User: The target is a YdhG-like domain-containing protein from Micrococcales.

Target sequence: MPALVLDGRPLLAVVVAKAHIGLYPFSPAALDTVRDDLAGFSSSKGTLRFSAQRPVPDDVLDRLVRARVAEIRSR

Starting minibinder sequence: MEEIEGFKVDIEKDKKTGEINIYVDLEDDFFVELTKTPDGIIVNYPGHEEEYPHPPIEEAVFIFLFEKVGFSLSLAKRVAKAFQIALKKYEELQ

The two are predicted to dock like this:
């Protein structure tokens, strides 16, 4: 499974599993910026899991990805 | 986070499911996670995931990292040991 890369650093990876889709932003800190909006989803320190029937809202996903982008570019 | 085998490690229990999650931090923003579920364990590394029904966690993590992900032998052993130590410490505090 390839990861999306930004400025030579991993940005996001996705795994399609049997019962869910796993989203890996390579950043617990980025996930923390949206944790309050993830109450209806399974998440761990580094992983967000969802399904095609109950996707992550676009605005939440956008904020997560932007947080990781900002993290990469502040280095 | 605690340092185990030279890695930053975090372990927590999901309040909703009761499932235990162990997170081992690696270089360059990579990490390995293990989740204990009623049916066994799920081990994941970004872009890779495997389920193991009832193995010892140290063996499962080692096989996953060495055979599926392709870690060096020494790194796979060290990370697998970190998971085993972390789980033992957690269980002793319960």
């Amino acid at each position: 499974m390839p990861a999306l890369v930004l400025d030579g650093r991993p940005l996001l990876a996705v795994v399609v599993a049997k019962a869910h889709i796993g989203l890996y932003p390579f950043s617990p800190a980025a996930l923390d910026t949206v944790r309050d909006d993830l109450a209806g989803f399974s998440s761990s320190k580094g992983t967000l899991r969802f399904s095609a029937q109950r996707p992550v809202p676009d605005d939440v996903l956008d904020r997560l990805v932007r947080a990781r982008v900002a993290e990469i570019r502040s280095r | 986070m605690e340092e185990i085998e030279g890695f930053k490690v975090d372990i927590e229990k999901d309040k909703k499911t009761g499932e235990i999650n162990i997170y081992v931090d690696l270089e360059d923003d990579f990490f390995v996670e293990l989740t204990k579920t009623p049916d066994g364990i799920i081990v994941n590394y970004p872009g890779h995931e495997e389920e193991y029904p009832h193995p010892p966690i140290e063996e499962a993590v080692f096989i996953f990292l060495f055979e599926k992900v392709g870690f060096s032998l020494s790194l796979a052993k060290r990370v697998a040991k970190a998971f085993q130590i972390a789980l033992k410490k957690y269980e002793e505090l319960q």

Model: All structures and binding outcomes here are computed predictions, and none has been checked by experiment.

User: What happens with the binder swap F31I?

Model: This mutant underperforms the starting design in silico. It trades an aromatic ring on the binder's fourth strand for a branched aliphatic side chain. Neither version settles into a reliable position on the target, so no contact explains the drop. The starting design remains the baseline.

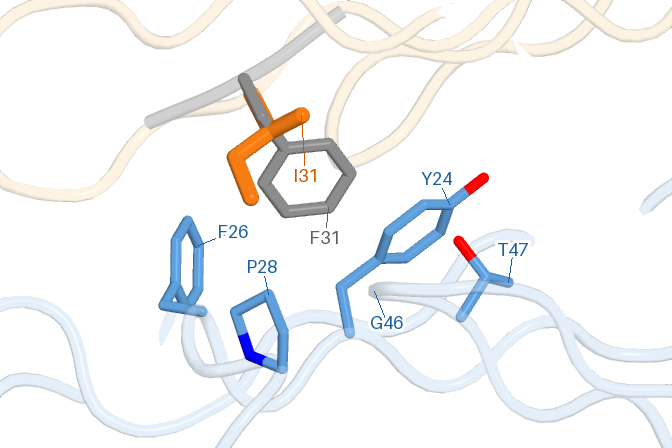
F31I is shown near target Y24, F26 and P28, with the old side chain in gray, the new one in orange and target residues in blue. Here and below, any dashes link polar atoms that lie close in one sampled model; the discussion ignores those that don't recur across predictions.

User: What about E33R, on the same strand?

Model: Computed binding goes down, and the swap is dropped. A negative side chain becomes a longer, positive one, but the docking is uncertain both before and after, so I can't tie the loss to a particular charge on the target.

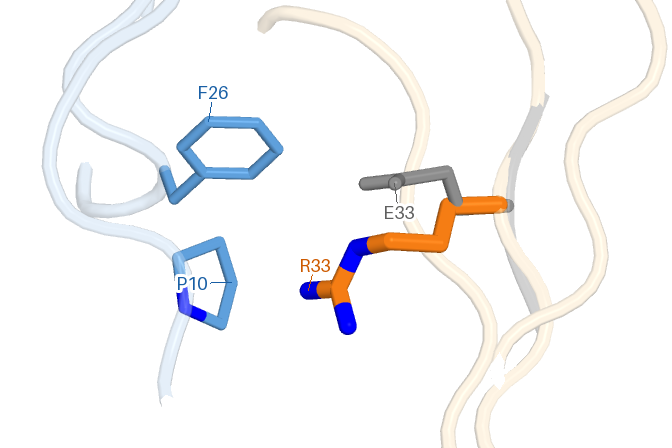
E33R is shown with target P10 and F26, the old binder laid onto the new pose.

User: How does K16E fare?

Model: It is predicted to be harmless, with no real gain either. The swap reverses a charge in a binder loop, and the new glutamate makes no lasting contact with the target. The baseline keeps K16.

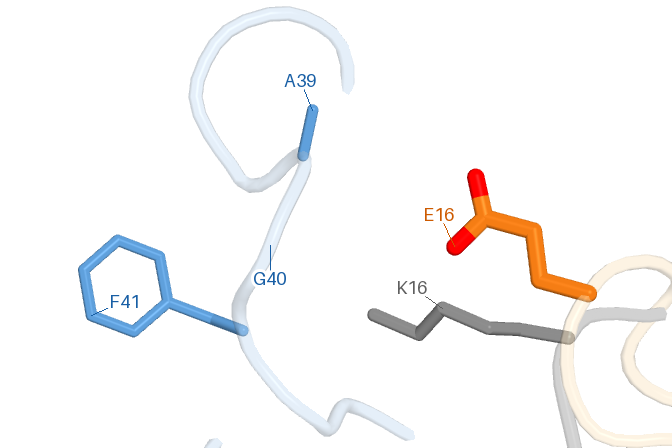
K16E is shown with target A39, G40 and F41.

User: And D29Y?

Model: Computed binding stays about level. A small acidic residue in a binder loop becomes a large aromatic one, yet the binder still has no dependable placement. The swap isn't kept, and a tie between such uncertain models says little about what this position needs.

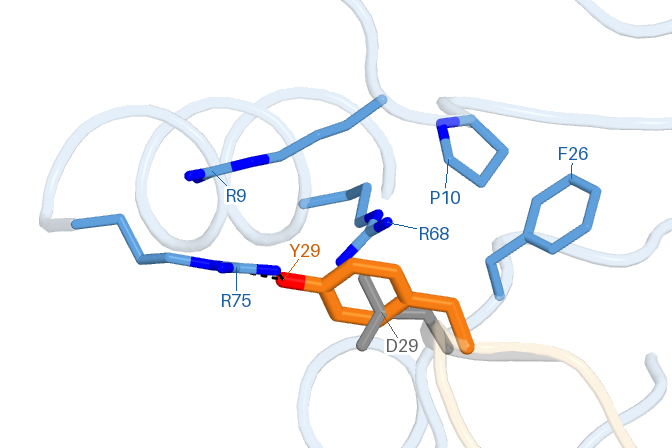
D29Y is shown with target R9, F26 and R68.

User: What does M1H do?

Model: The mutant performs much like the baseline in silico. Histidine puts a polar ring in place of the greasy methionine at the binder's N-terminus, and how the two proteins meet remains unresolved. The binder keeps its methionine.

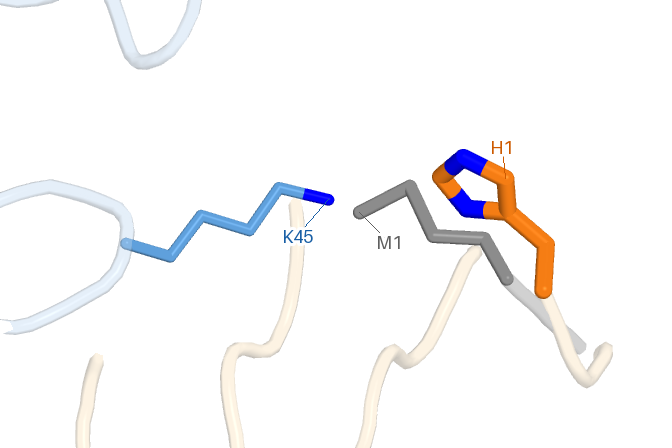
M1H is shown with target K45.

User: What if position 33 takes a leucine, E33L?

Model: That is predicted to be harmful. Leucine removes the charge and the side chain's ability to form hydrogen bonds. With no trustworthy complex for either design, the contacts offer no explanation, and E33 stays.

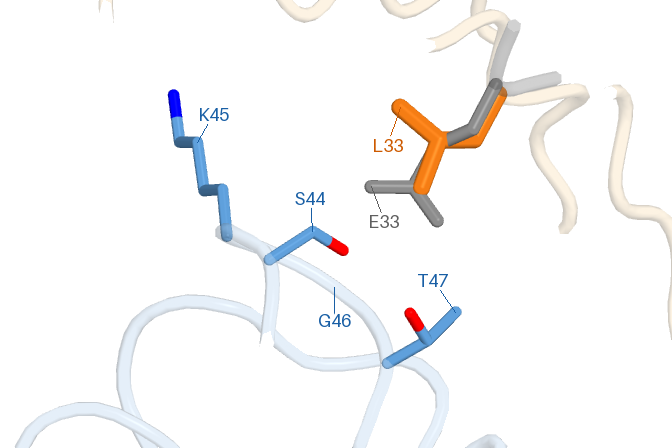
E33L is shown with target S44, K45, G46 and T47.

User: And E33S?

Model: Computed binding falls with this mutant, so the starting design is still the baseline. Serine is polar but short and neutral, and the docking is again uncertain. Since a positive, a hydrophobic and a small polar replacement all do worse, I infer that glutamate's negative charge, its reach or both matter here.

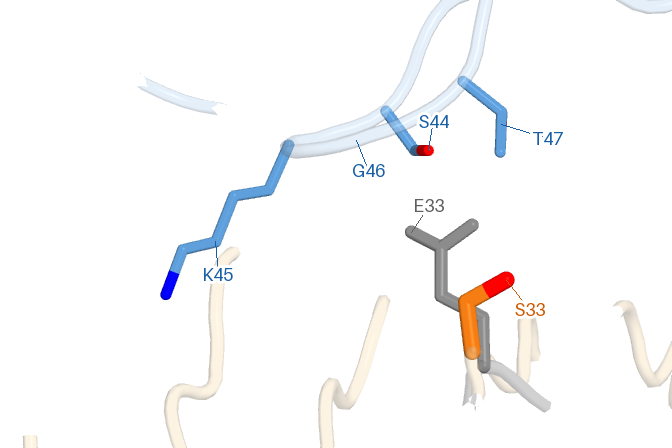
E33S is shown with target S44, K45, G46 and T47.

User: What comes of F31Y?

Model: It outperforms the baseline in silico by a wide margin. Where the phenylalanine version has no settled position, this mutant docks in a defined way. The binder's Y31 rests against target Y24, F26, P28 and G46, and its backbone hydrogen-bonds to Y24. It also forms hydrogen bonds with the backbone of target F26, S27 and G46.

The only chemical addition is a hydroxyl. The likely reading is that the ring fits among the aromatic and proline residues while the hydroxyl fixes it against the target's loop backbone. Isoleucine offers neither feature. F31Y becomes the baseline.

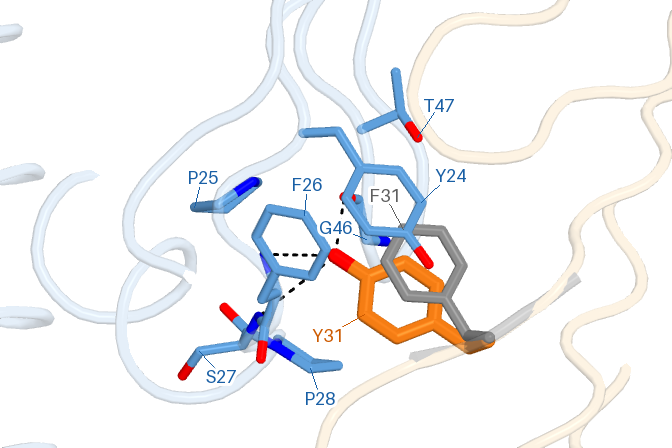
F31Y is shown with target Y24, F26, S27, P28 and G46.

User: With that baseline, what does P46R do?

Model: Computed binding drops sharply. In the baseline, the binder's P46 sits in a loop and nestles against target M1, Y24 and F26. With arginine there, the model can no longer place the binder reliably. A long, charged side chain probably suits this hydrophobic patch poorly, and losing proline may also loosen the loop. P46 stays.

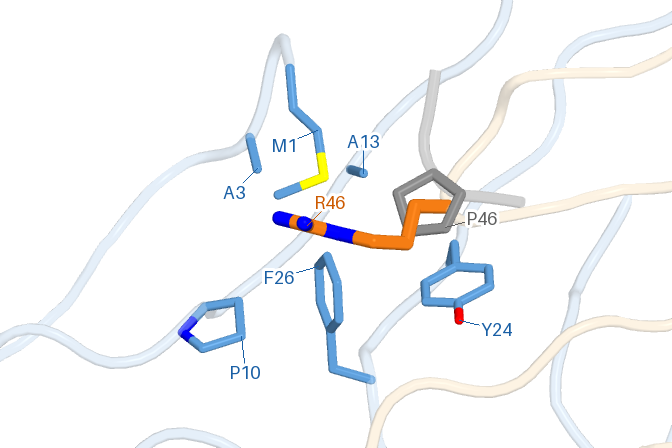
P46R is shown with target M1, Y24 and F26, the mutant laid onto the earlier design's pose.

User: How about D29G?

Model: The swap is predicted to be harmful and isn't kept. In this baseline the binder's D29 forms salt bridges with target R9 and R68, and also lies against R68. Glycine only grazes target Y24 and F26.

Losing the acid that pairs with those arginines is the likely cost, though glycine also adds flexibility. The neutral result for D29Y comes from a background without a settled pose, where there may be no salt bridges to lose.

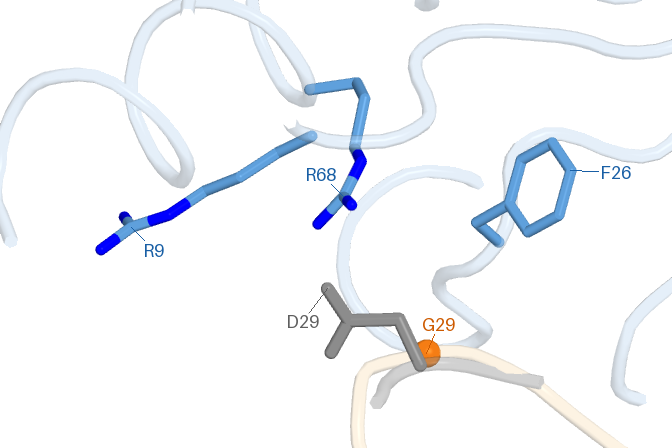
D29G is shown with target R9, F26 and R68.

User: What is the result for N44F?

Model: This mutant underperforms in silico. The binder's N44, on its fifth strand, hydrogen-bonds to target T47 and R49. Phenylalanine replaces those bonds with packing against target V15, Y24 and T47. Elsewhere, salt bridges disappear between binder D10 and target K45, and between binder E49 and target R49.

The added hydrophobic contact apparently doesn't make up for disturbing the polar network, so the baseline keeps N44.

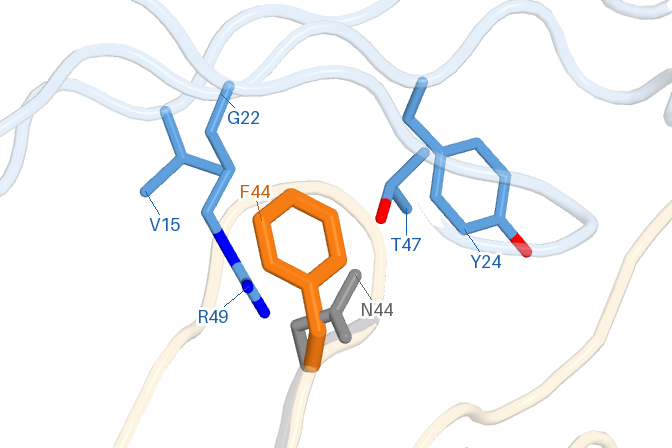
N44F is shown with target V15, Y24, T47 and R49.

User: And E49D?

Model: Computed binding goes up. The binder's E49, on its sixth strand, has a hydrogen bond to target H20 and a salt bridge to target R49. Aspartate, shorter by a carbon, keeps the bond to H20, gives up the salt bridge and tucks against target V15, A17 and H20.

Other binder residues adjust too: T35 gains a hydrogen bond to target R49, I42 comes to rest on target H20, and D10 loses its salt bridge to target K45. The shorter acid seems to allow a closer fit that is worth more than the lost charge pairs. The baseline is now F31Y+E49D.

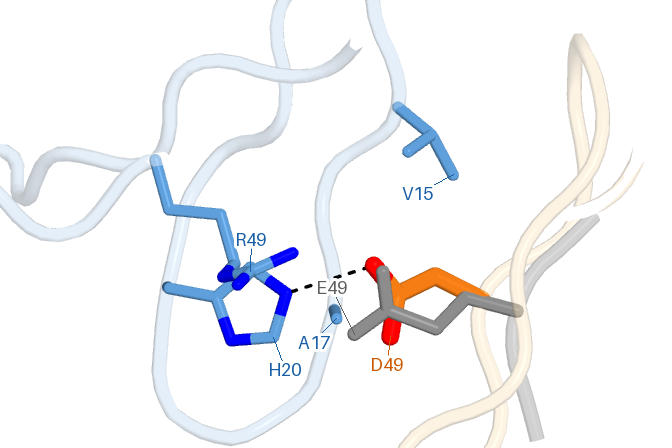
E49D is shown with target V15, A17, H20 and R49.

User: Where does Y23I land?

Model: It underperforms the new baseline in silico. On the binder's third strand, Y23 lies against target P28 and K45, and isoleucine touches the same residues. Around it, binder D10 trades packing on target K45 for a salt bridge, while binder I42 and N44 gain packing on target R49 and T47, respectively.

However, binder N21 loses contact with target S44, and binder Y31 loses its hydrogen bond to the backbone of target F26. Tyrosine at 23 may help hold these neighbors in place, and it is retained.

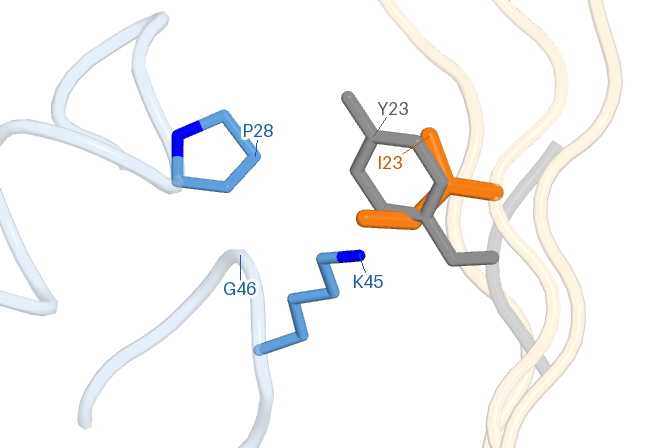
Y23I is shown with target P28, K45 and G46.

User: What about Y23L?

Model: Leucine is predicted to be harmful as well. It keeps the contact with target K45 but not with P28. Binder D10 again gains the salt bridge to K45, while binder I42 slips off target H20.

The two mutants lose different contacts, so no single loss explains both. Each lacks tyrosine's broad ring and hydroxyl, which suggests that a smaller aliphatic side chain fits this spot less well. Y23 stays.

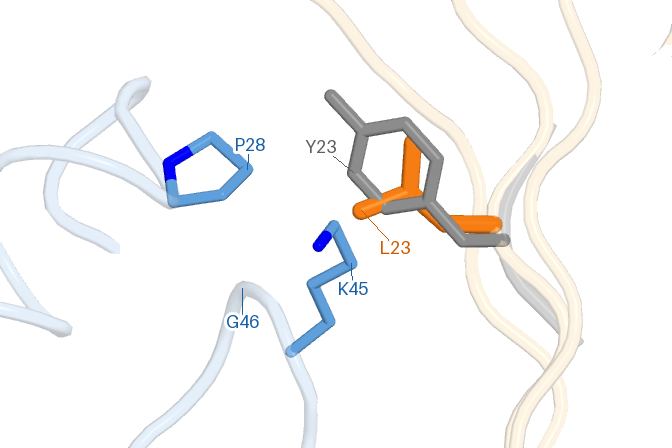
Y23L is shown with target P28, K45 and G46.

User: What happens with F62S?

Model: The mutant outperforms the baseline in silico. Position 62 lies in the binder's first helix, and neither the bulky phenylalanine nor the small, polar serine makes sustained contact with the target. The contacts don't account for the gain, although an indirect effect through the binder's own fold is possible. The swap is carried forward, giving F31Y+E49D+F62S.

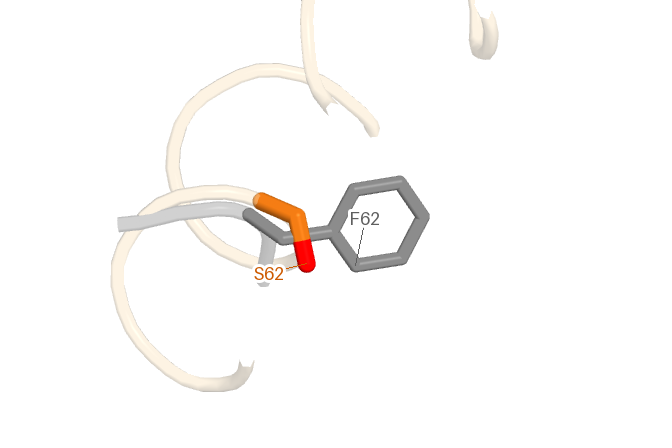
F62S is shown, with no target residue close enough to be drawn.

User: How does Y31R do?

Model: It is predicted to be very harmful. The binder's Y31 packs among target Y24, F26, P28 and G46 and hydrogen-bonds to the surrounding backbone, whereas the arginine mutant has no dependable docking at all. Arginine can donate hydrogen bonds, but it is flexible and charged. Taken with the phenylalanine and isoleucine versions, this suggests the site needs the aromatic ring and hydroxyl together. The baseline keeps Y31.

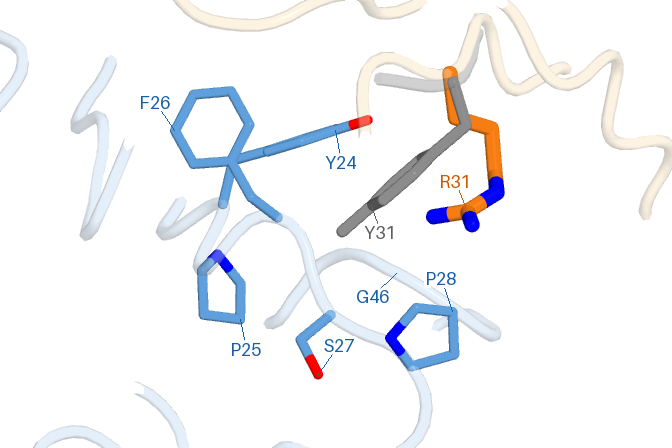
Y31R is shown with target Y24, F26, S27, P28 and G46.

User: And K16N?

Model: Computed binding is essentially unchanged. The binder's K16 hydrogen-bonds to the backbone of target F41, and asparagine keeps that link while also reaching the backbone of target L38. Binder D10 gains a salt bridge to target K45, binder D14 a hydrogen bond to the backbone of target S43, and binder T17 contact with target S42.

These additions bring no clear predicted benefit, perhaps because exposed polar groups are about as well satisfied by water. The swap isn't adopted.

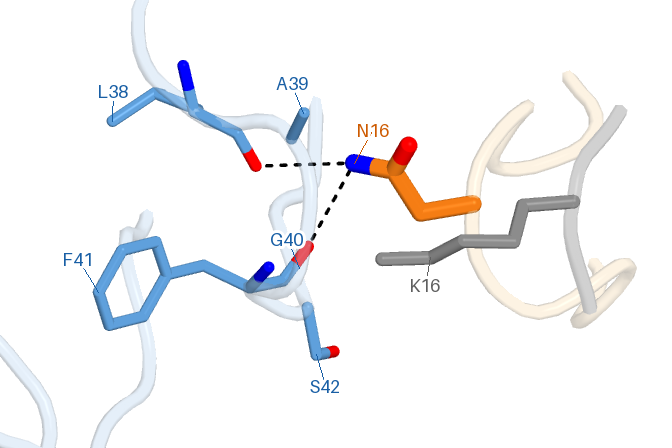
K16N is shown with target L38, F41 and S42.

User: What does F30Y do?

Model: It is predicted to be harmless but no improvement. The binder's F30, on the fourth strand, leans on target M1, P10 and F26. Tyrosine holds on to P10 and F26, loses M1 and makes no new hydrogen bond to the target. The ring seems to do the work here, with no target partner for a hydroxyl, and F30 stays.

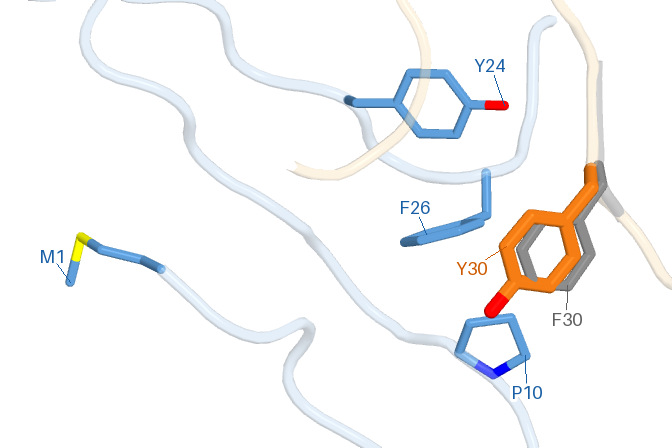
F30Y is shown with target M1, P10 and F26.

User: Which design comes out best overall?

Model: F31Y+E49D+F62S does. It far outperforms the starting design in silico and has a confidently modelled interface, with the large step coming from F31Y.

Its sequence is: MEEIEGFKVDIEKDKKTGEINIYVDLEDDFYVELTKTPDGIIVNYPGHDEEYPHPPIEEAVSIFLFEKVGFSLSLAKRVAKAFQIALKKYEELQ

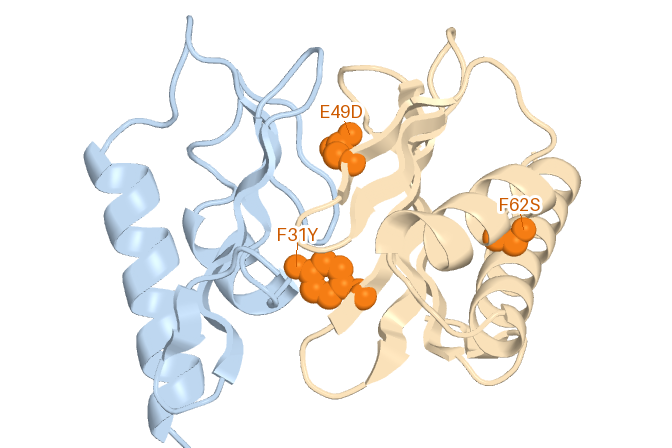
The whole final complex is shown with the target in pale blue, the binder in pale orange and the side chains that differ from the start as orange spheres.

User: So what does this target want from a binder?

Model: Above all, the predictions favor tyrosine at binder position 31, packed among target Y24, F26, P28 and G46 and hydrogen-bonded to the nearby backbone. They favor rings around it: proline at 46 against target M1, Y24 and F26, phenylalanine or tyrosine at 30 against target P10 and F26, and tyrosine at 23 against target P28 and K45.

Among the binder's polar positions, they favor aspartate at 29 for target R9 and R68, asparagine at 44 for target T47, and the shorter acid, aspartate, at 49 beside target H20. Glutamate is preferred at 33. In the final model it hydrogen-bonds to target S44 and T47 and to the backbone from K45 to T47, which may explain why its replacements do poorly. Binder position 16 is tolerant, and serine is favored at 62 for reasons the interface doesn't reveal.

The predictions argue against arginine at binder positions 31 or 46, aliphatic replacements at 23 or 31, glycine at 29, a bulky ring at 44, and giving up E33. Extra contacts alone don't reliably raise computed binding, and a salt bridge can be worth trading for a better fit.